Client: The target is the S1 motif domain of small ribosomal subunit protein bS1 from Buchnera aphidicola subsp. Schizaphis graminum.

Its sequence: GIEIKGIVKNLTDYGAFVDLGGVDGLLHITDMAWKRVKHPSEIVNVGDEINVKILKFDKERTRVSLGLK

The starting antibody Fv, numbered sequentially along each chain: VH: QVQLVQSGAEVKKPGSSVKVSCKASGGSISSFPVGWVRQAPGQGLEWVGSVVPILGVANYARKFQGRVTITADKSSNIAYMELTSLRFEDTAVYYCARMTVTGSYDSSGGSSYPMDVWGQGTTVTVSS VL: QSALTQPPSASGSPGQSVTISCTGTYNYNLGNGSVSWYQQHAGKVPKLMIFEDSKRPSGVPDRFSGSKSGNTASLTVSGLQAEDEADYYCSSRDPSTYTYVFGGGTKLTVL

The two are predicted to dock like this:
């Protein structure tokens, strides 16, 4: 759970992509709040500066999973 | 207050390598990306690349791809830039900088990751 | 050549205003990213003056202002003071490639 700041790049139906300063992370919709969220735009908007936790990092695919909880 | 302190000046021969260090104090290097910028004598600023230290993911300017490696050691709080196959035109002052996260809903251009804290610079001279 | 074009020099007298332009080239469209401006006094490290086109970090006087319209950004220094004599660099970051670019720099002389 280390926190890092990032900026929301774009939204999809399943989550938000966040620019972490040279790598994208995925903030999946299920990791955005303690309650069910129907669309990421209920929580974040493109251009937002957010503090996120790194949930896991797949080094082989350069895929970073993020959470807001 | 975050401060960045770089290693001392280096004199290198063409074809050799240099590794410049950038130690953070007053904060964890894991909390921000670290950028590297160089400036040849009498010239402007030139982007070299960056690293996201917590993940170890680096990005390099195309000009340096294949010759530069940018890393971070979270435990020592130090970022590094290594440039290989040195040429005379690599003579420059090399800066590290904290890339800070800024943005707002009303920002017109998206993320810039400006460099708000700079190291003092490390002079690298490539001379035969 | 720099990806961003700046005039190599600019000048003004104390109390006047000077505007420094920063224009994207065919290699880089400024509409793709936000603009930062850096001040560098001779022999010193660069200092961030403007980010996100027009925002000032804490401690930067409000006589420094920035704007961007289309492919051109501008830094305006009003109420010129002798201490404003320095080199000024625009920069922009492409969020799709994470690449930073700088302008070639403008030497501002205060007459």
């Amino acid at each position: 759970g280390i926190e890092i700041k990032g900026i929301v790049k774009n939204l999809t139906d399943y989550g938000a992509f966040v620019d972490l300063g040279g790598v994208d992370g995925l903030l999946h919709i299920t990791d955005m709040a303690w309650k069910r969220v129907k669309h990421p735009s209920e929580i974040v908007n493109v251009g937002d500066e957010i503090n996120v936790k790194i949930l896991k990092f797949d080094k082989e695919r350069t895929r970073v999973s993020l959470g807001l909880k | 207050q975050v401060q960045l302190v770089q290693s001392g000046a280096e004199v290198k021969k063409p074809g050799s390598s240099v590794k410049v260090s950038c130690k953070a104090s007053g904060g964890s290097i894991s909390s921000f990306p670290v950028g590297w910028v160089r400036q040849a004598p009498g010239q402007g600023l030139e982007w070299v690349g960056s690293v996201v230290p917590i993940l170890g993911v680096a990005n390099y300017a195309r000009k340096f791809q294949g010759r530069v490696t940018i890393t971070a050691d979270k435990s020592s709080n130090i970022a590094y830039m290594e440039l290989t196959s040195l040429r005379f035109e690599d003579t420059a002052v090399y800066y590290c900088a904290r890339m800070t996260v800024t943005g707002s809903y009303d920002s017109s251009g998206g993320s810039s990751y400006p460099m708000d804290v700079w190291g003092q610079g490390t002079t690298v001279t490539v001379s035969s | 050549q720099s990806a961003l074009t700046q005039p190599p020099s600019a000048s003004g007298s104390p109390g006047q205003s000077v505007t420094i332009s920063c224009t994207g080239t065919y290699n880089y469209n400024l509409g793709n990213g936000s603009v930062s401006w850096y001040q560098q006094h001779a022999g010193k490290v660069p200092k961030l003056m403007i980010f996100e086109d027009s925002k000032r970090p804490s401690g930067v006087p409000d006589r420094f202002s920035g704007s961007k319209s289309g492919n051109t950004a501008s830094l305006t220094v009003s109420g010129l003071q002798a201490e404003d004599e320095a080199d000024y660099y625009c920069s922009s970051r492409d969020p799709s490639t994470y690449t930073y670019v700088f302008g070639g720099g403008t030497k501002l002389t205060v007459l």

Consultant: All the structures and binding outcomes we discuss are computed predictions, not measurements.

Client: The first trial is heavy L55→M/Y105→F. Heavy L55 rests against target I54, F57 and V64, and heavy Y105 against target N45. What happens?

Consultant: The pair is computed to be strongly unfavorable. The model cannot place the antibody reliably, so no contacts show which mutation is responsible.

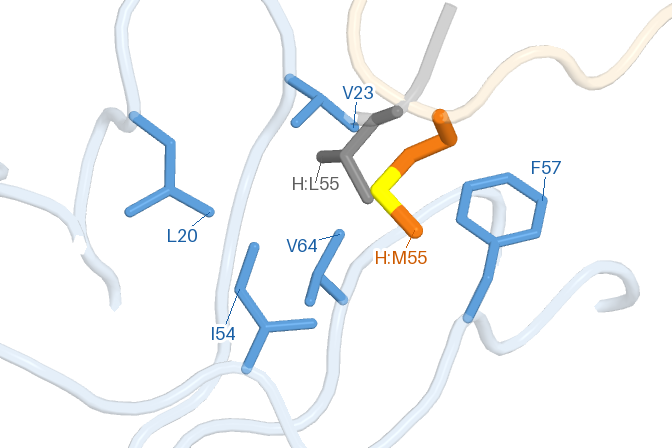
Heavy L55→M by target L20, V23, I54, F57 and V64, with the old side chain gray, the new one orange and target residues blue. Here and below, any dashes link polar atoms that lie close in one sampled model; the description keeps to bonds found in a majority of the models.

Client: What about heavy Y105→K alone, replacing that tyrosine beside target N45?

Consultant: That is computed to be favorable and becomes the running best. The lysine only grazes target D48, but heavy S104 gains a backbone-to-backbone hydrogen bond with target G47. The benefit may come from how CDR-H3 settles, helped by a positive charge near an acidic residue.

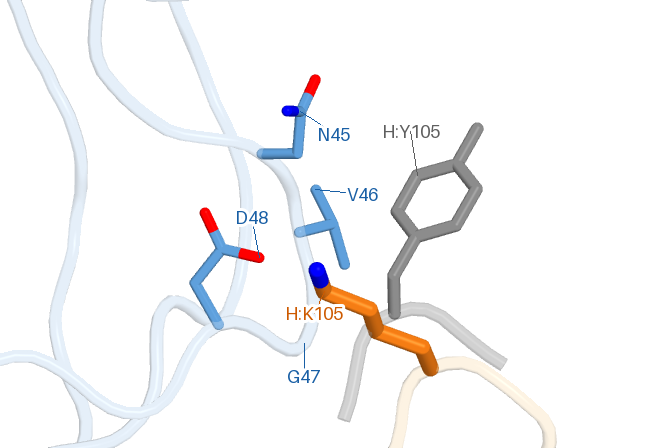
Heavy Y105→K by target N45, V46, G47 and D48.

Client: Next is heavy L55→F/D106→H. The leucine, in CDR-H2, meets target I54, F57 and V64; the aspartate has no lasting contact.

Consultant: Together they are computed to be favorable, and both carry forward. Heavy F55 keeps the leucine's partners and adds target I4, L20 and V23, while heavy H106 still makes no stable contact. The larger ring plausibly fills this hydrophobic patch better, though the histidine may contribute too.

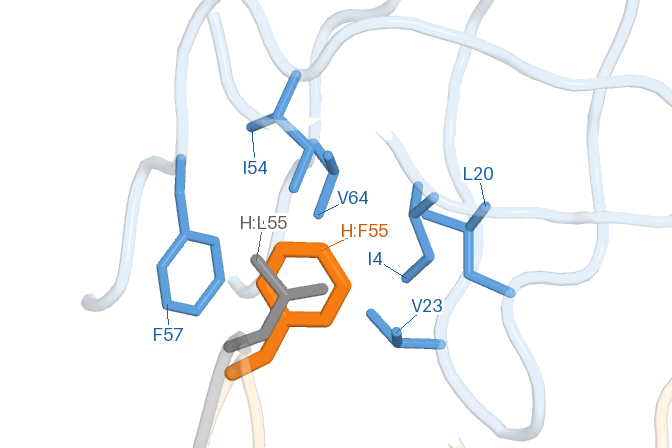
Heavy L55→F by target I4, L20, V23, I54, F57 and V64.

Client: And light P95→Q? That CDR-L3 proline hydrogen-bonds to target K9 through its backbone.

Consultant: It is computed to be roughly neutral, so the proline stays. The glutamine bonds to target D19 instead, and heavy K105 gains a salt bridge with target D48. The gains and the loss may simply cancel.

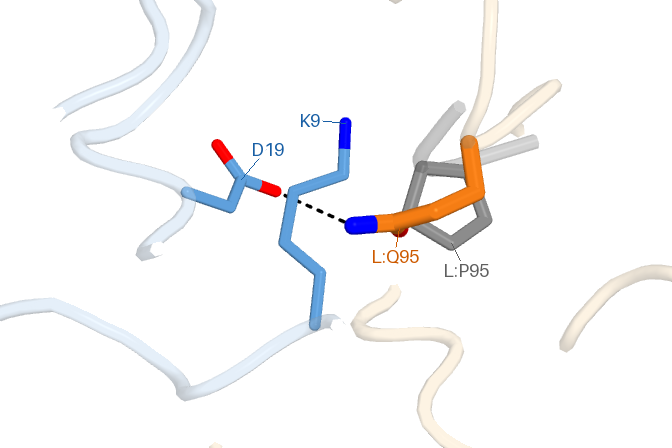
Light P95→Q by target K9 and D19.

Client: How does heavy F55→I/S107→L fare? The phenylalanine spans the hydrophobic patch, and the serine skims target V46 and G47.

Consultant: This combination is computed to be unfavorable and is set aside. Heavy I55 reaches only target V23 and F57, and heavy L107 just brushes target V46. Poorer coverage of the patch is a likely cause, although the mutations are not separated.

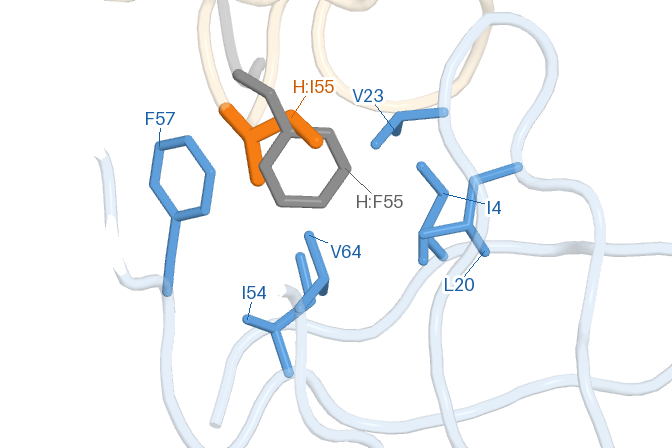
Heavy F55→I by target I4, L20, V23, I54, F57 and V64.

Client: Take light Y98→R. The tyrosine lies along target D19, G22, V23 and D24, hydrogen-bonding to target K9 and D24.

Consultant: The swap is computed to be unfavorable. Arginine forms a salt bridge with target D24 and still touches G22, but loses the other partners. Pairing charges apparently does not make up for the ring's broad contact and the hydroxyl's bonding.

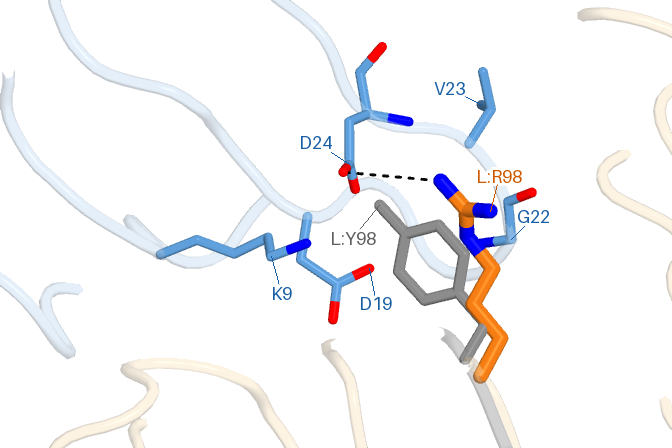
Light Y98→R by target K9, D19, G22, V23 and D24.

Client: Now heavy V101→S/T102→E/S111→T, all in CDR-H3. The valine contacts target I7 and E49, the threonine lightly touches both, and the serine sits against target I7.

Consultant: The set is computed to be favorable, giving a new running best. Heavy S101 and T111 keep their predecessors' contacts and hydrogen-bond to target E49 and D19 respectively, while heavy E102 only grazes target E49. Heavy S104 also gains contact with target I7 and a further bond to the target G47 backbone. Small hydroxyl side chains seem suited to these acidic strand residues, but no single mutation can take the credit.

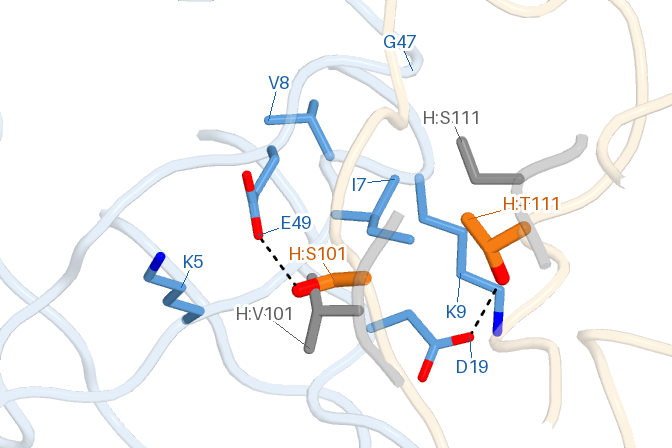
Heavy V101→S/S111→T by target K5, I7, V8, K9, D19, G47 and E49.

Client: What of heavy I54→S/V57→P/E102→P? Heavy I54 leans on target I2 and I54, heavy V57 on target V23, and heavy E102 is at the fringe of target E49.

Consultant: The effect is computed to be strongly unfavorable. All the replacements make only faint contact, and heavy S104 loses its hold on target I7, G47 and E49. Serine offers less hydrophobic surface, and the prolines may distort the backbone; either could matter.

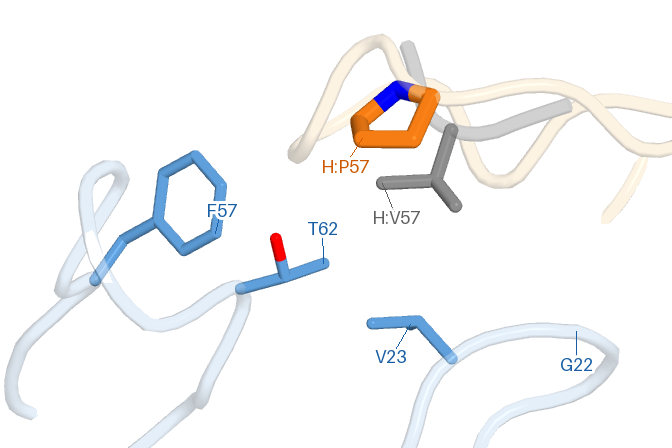
Heavy V57→P by target G22, V23, F57 and T62.

Client: Consider heavy S107→M/light Y98→I. The serine skims target V46 and G47. The tyrosine now covers target G22, V23 and D24, bonding to that aspartate's backbone and side chain.

Consultant: These are computed to be highly unfavorable. Light I98 retains only target G22, and heavy M107 hardly reaches target V46. Heavy S104 and K105 also lose hydrogen bonds to the target backbone around G47 and E49, so the damage could arise in either chain.

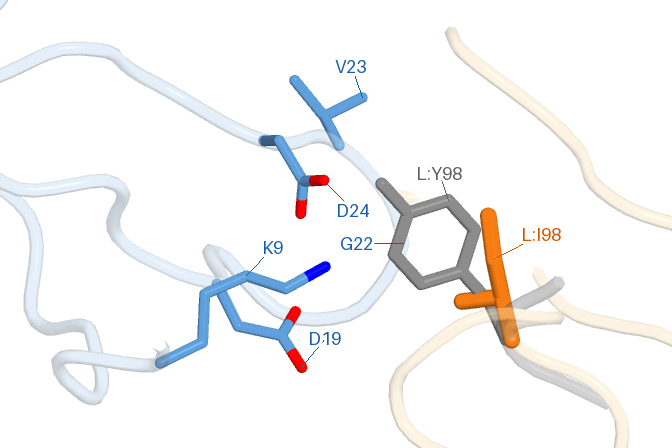
Light Y98→I by target K9, D19, G22, V23 and D24.

Client: And heavy S104→M? The serine touches target I7 and hydrogen-bonds to the backbone of target G47 and E49.

Consultant: Methionine is computed to be unfavorable there. It keeps only a glancing contact with target G47, and heavy S101 stops pressing against target E49. A small polar residue probably lets the loop lie close enough to bond to that strand.

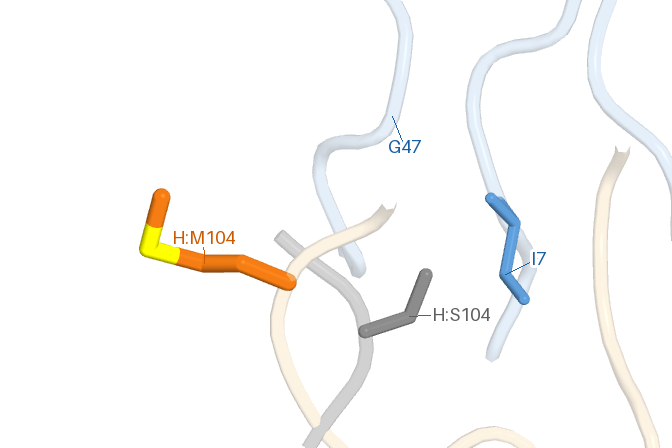
Heavy S104→M by target I7 and G47.

Client: Try light Y98→L alone, again replacing the tyrosine that covers target G22 and V23 and bonds to D24.

Consultant: Even alone, it is computed to be severely unfavorable, and no dependable binding arrangement emerges. Leucine has neither the flat ring nor the hydroxyl, which suggests that hydrophobicity is not enough at this position.

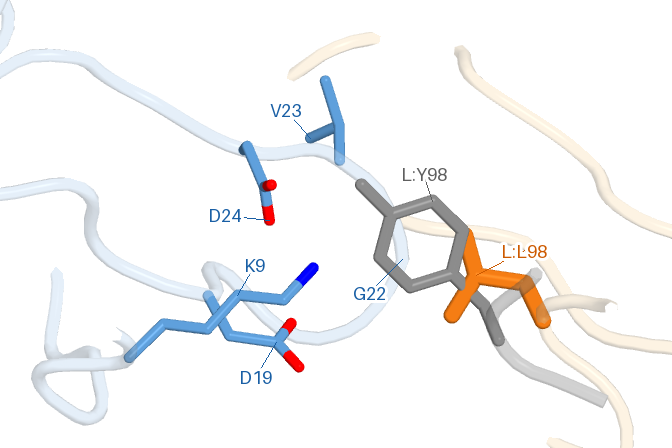
Light Y98→L, overlaid on the earlier design's pose, by target K9, D19, G22, V23 and D24.

Client: What does heavy M99→L do? This CDR-H3 methionine only just reaches target G21.

Consultant: It is computed to be favorable and joins the running best. Leucine makes the same faint contact, and heavy V57 loses target V23, so the contacts do not explain the gain.

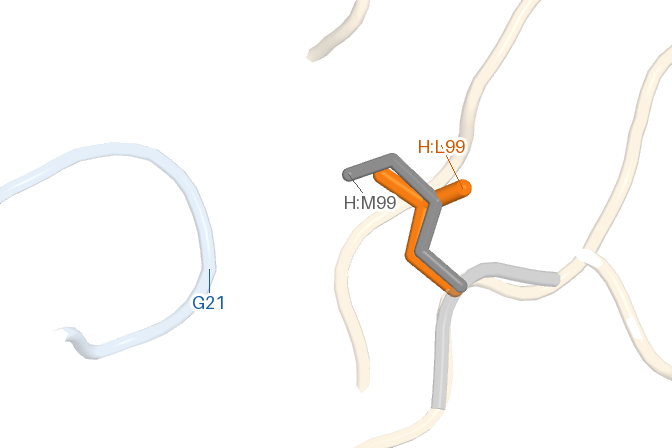
Heavy M99→L by target G21.

Client: Then heavy I54→K/light R93→Y. The isoleucine sits against target I2 and I54, and the arginine forms a salt bridge with target D19.

Consultant: That pairing is computed to be very unfavorable, leaving the antibody's position uncertain. It puts a charge beside hydrophobic residues and removes a salt bridge partner. Either could be costly, and this trial cannot distinguish them.

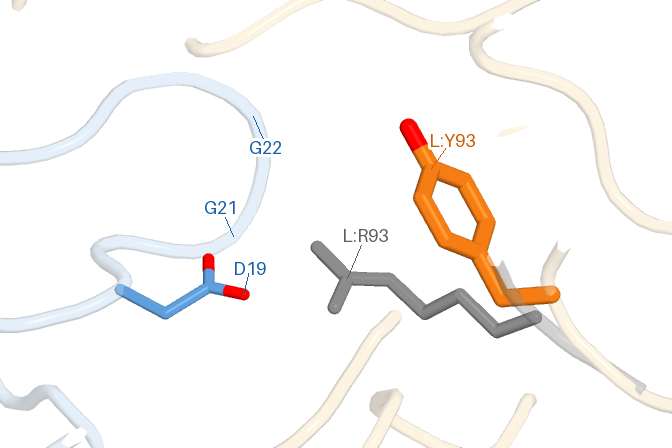
Light R93→Y, overlaid on the earlier design's pose, by target D19, G21 and G22.

Client: How about heavy S104→Y, at the serine that touches target I7 and bonds to the backbone of G47 and E49?

Consultant: Tyrosine is computed to be unfavorable. It lies against target I7 and G47, but the serine's hydrogen bonds disappear, as does the backbone bond from heavy K105 to target G47. As with methionine, bulk seems to disturb the loop's fit against the strand.

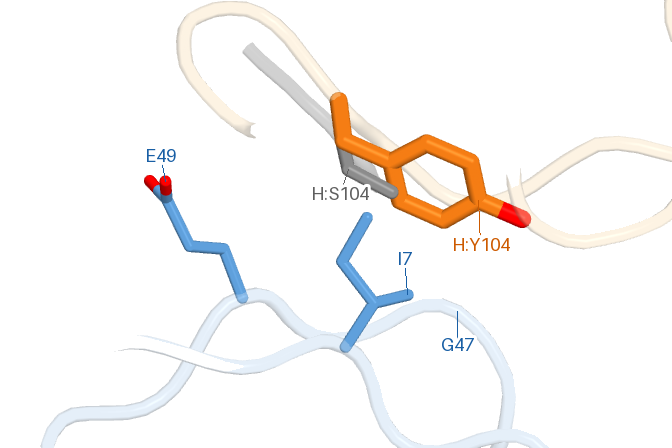
Heavy S104→Y by target I7, G47 and E49.

Client: Next, heavy F55→L/T111→F/light Y98→F. Heavy F55 covers the hydrophobic patch, heavy T111 touches target I7 and K9 and bonds to D19, and light Y98 bonds to target D24.

Consultant: The combination is computed to be strongly unfavorable, with no trustworthy complex to inspect. It shrinks the side chain on the patch and removes hydroxyls that bond to target aspartates, but their shares of the loss are unknown.

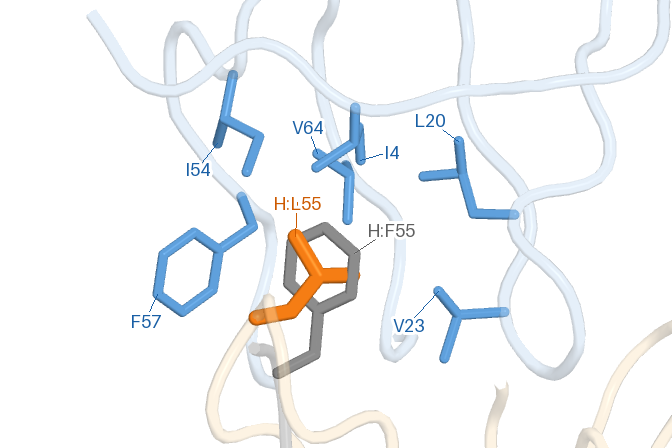
Heavy F55→L by target I4, L20, V23, I54, F57 and V64.

Client: And heavy S104→Y/light Y98→S? The serine bonds to the backbone of target G47 and E49, while the tyrosine spans target G22 to D24.

Consultant: This is computed to be strongly unfavorable, more so than heavy S104→Y alone. Heavy Y104 contacts only target I7, light S98 scarcely meets target G22, and light P95 loses its bond to target K9. The extra loss points to light Y98→S, whose hydroxyl is presumably too close to the backbone to reach target D24.

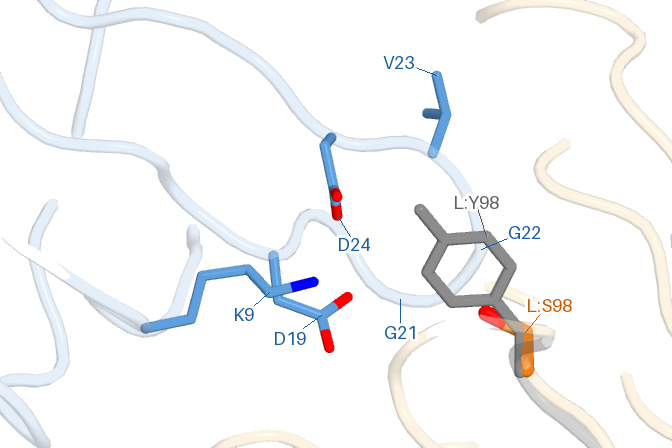
Light Y98→S by target K9, D19, G21, G22, V23 and D24.

Client: What about heavy F55→L/S104→Y/T111→F? Those residues respectively cover the hydrophobic patch, bond to the backbone of target G47 and E49, and bond to target D19.

Consultant: Together they are computed to be highly unfavorable, again beyond heavy S104→Y alone. Heavy L55 loses target L20 and V23, heavy Y104 keeps only target I7, and heavy F111 retains target I7 and K9 but loses D19. Thinner packing, the missing aspartate bond or both probably add to the cost.

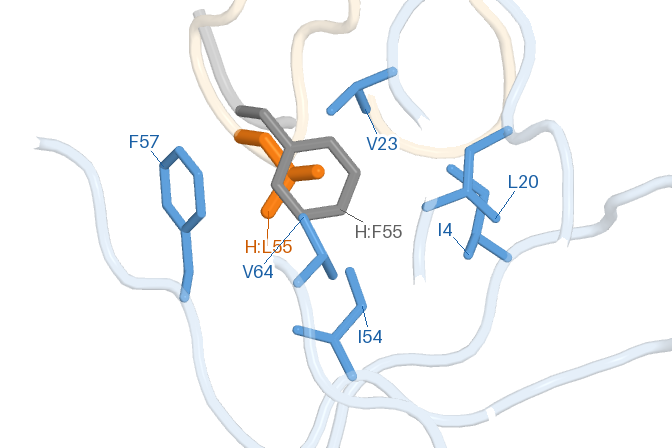
Heavy F55→L by target I4, L20, V23, I54, F57 and V64.

Client: Which design is best overall?

Consultant: The one carrying heavy L55→F/M99→L/V101→S/T102→E/Y105→K/D106→H/S111→T, with the light chain unchanged. Against the start it is computed to be strongly favorable, and its interface is predicted with confidence.

Its sequence: VH: QVQLVQSGAEVKKPGSSVKVSCKASGGSISSFPVGWVRQAPGQGLEWVGSVVPIFGVANYARKFQGRVTITADKSSNIAYMELTSLRFEDTAVYYCARLTSEGSKHSSGGTSYPMDVWGQGTTVTVSS VL: QSALTQPPSASGSPGQSVTISCTGTYNYNLGNGSVSWYQQHAGKVPKLMIFEDSKRPSGVPDRFSGSKSGNTASLTVSGLQAEDEADYYCSSRDPSTYTYVFGGGTKLTVL

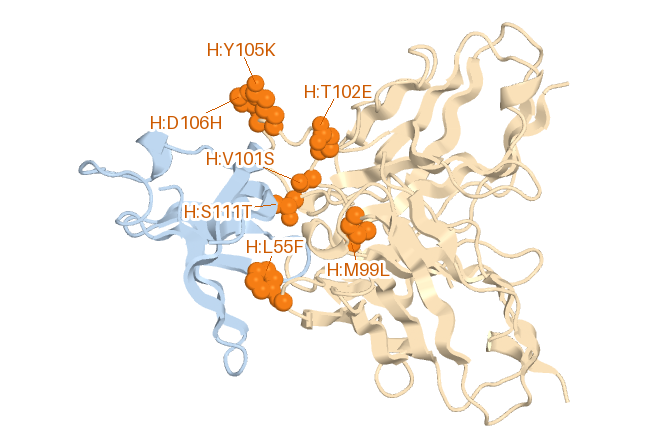
The final complex, with the target pale blue, the binder pale orange and side chains that differ from the start as orange spheres.

Client: So what does this target want from a binder?

Consultant: The predictions favor an aromatic ring at heavy 55, covering target L20, V23, I54, F57 and V64, with hydrophobic heavy I54 and V57 alongside. On the polar strands they favor small hydroxyl side chains: heavy S101 for target E49, heavy T111 for target D19, and heavy S104 for the target G47 backbone, which heavy K105 also meets through its own backbone.

Tyrosine is preferred at light 98, where it combines a broad face over target G22 and V23 with hydrogen bonds to D24. The best design also keeps light R93 paired with target D19, and heavy Y113 bonded to the backbone of target D19 and G21, though neither is tested alone.

The clearest things to avoid are bulk at heavy 104 and replacing light Y98. On weaker evidence from combined mutations, the predictions also disfavor non-aromatic residues at heavy 55, polar ones at heavy 54, phenylalanine at heavy 111, larger hydrophobic residues at heavy 107, and prolines at heavy 57 and 102.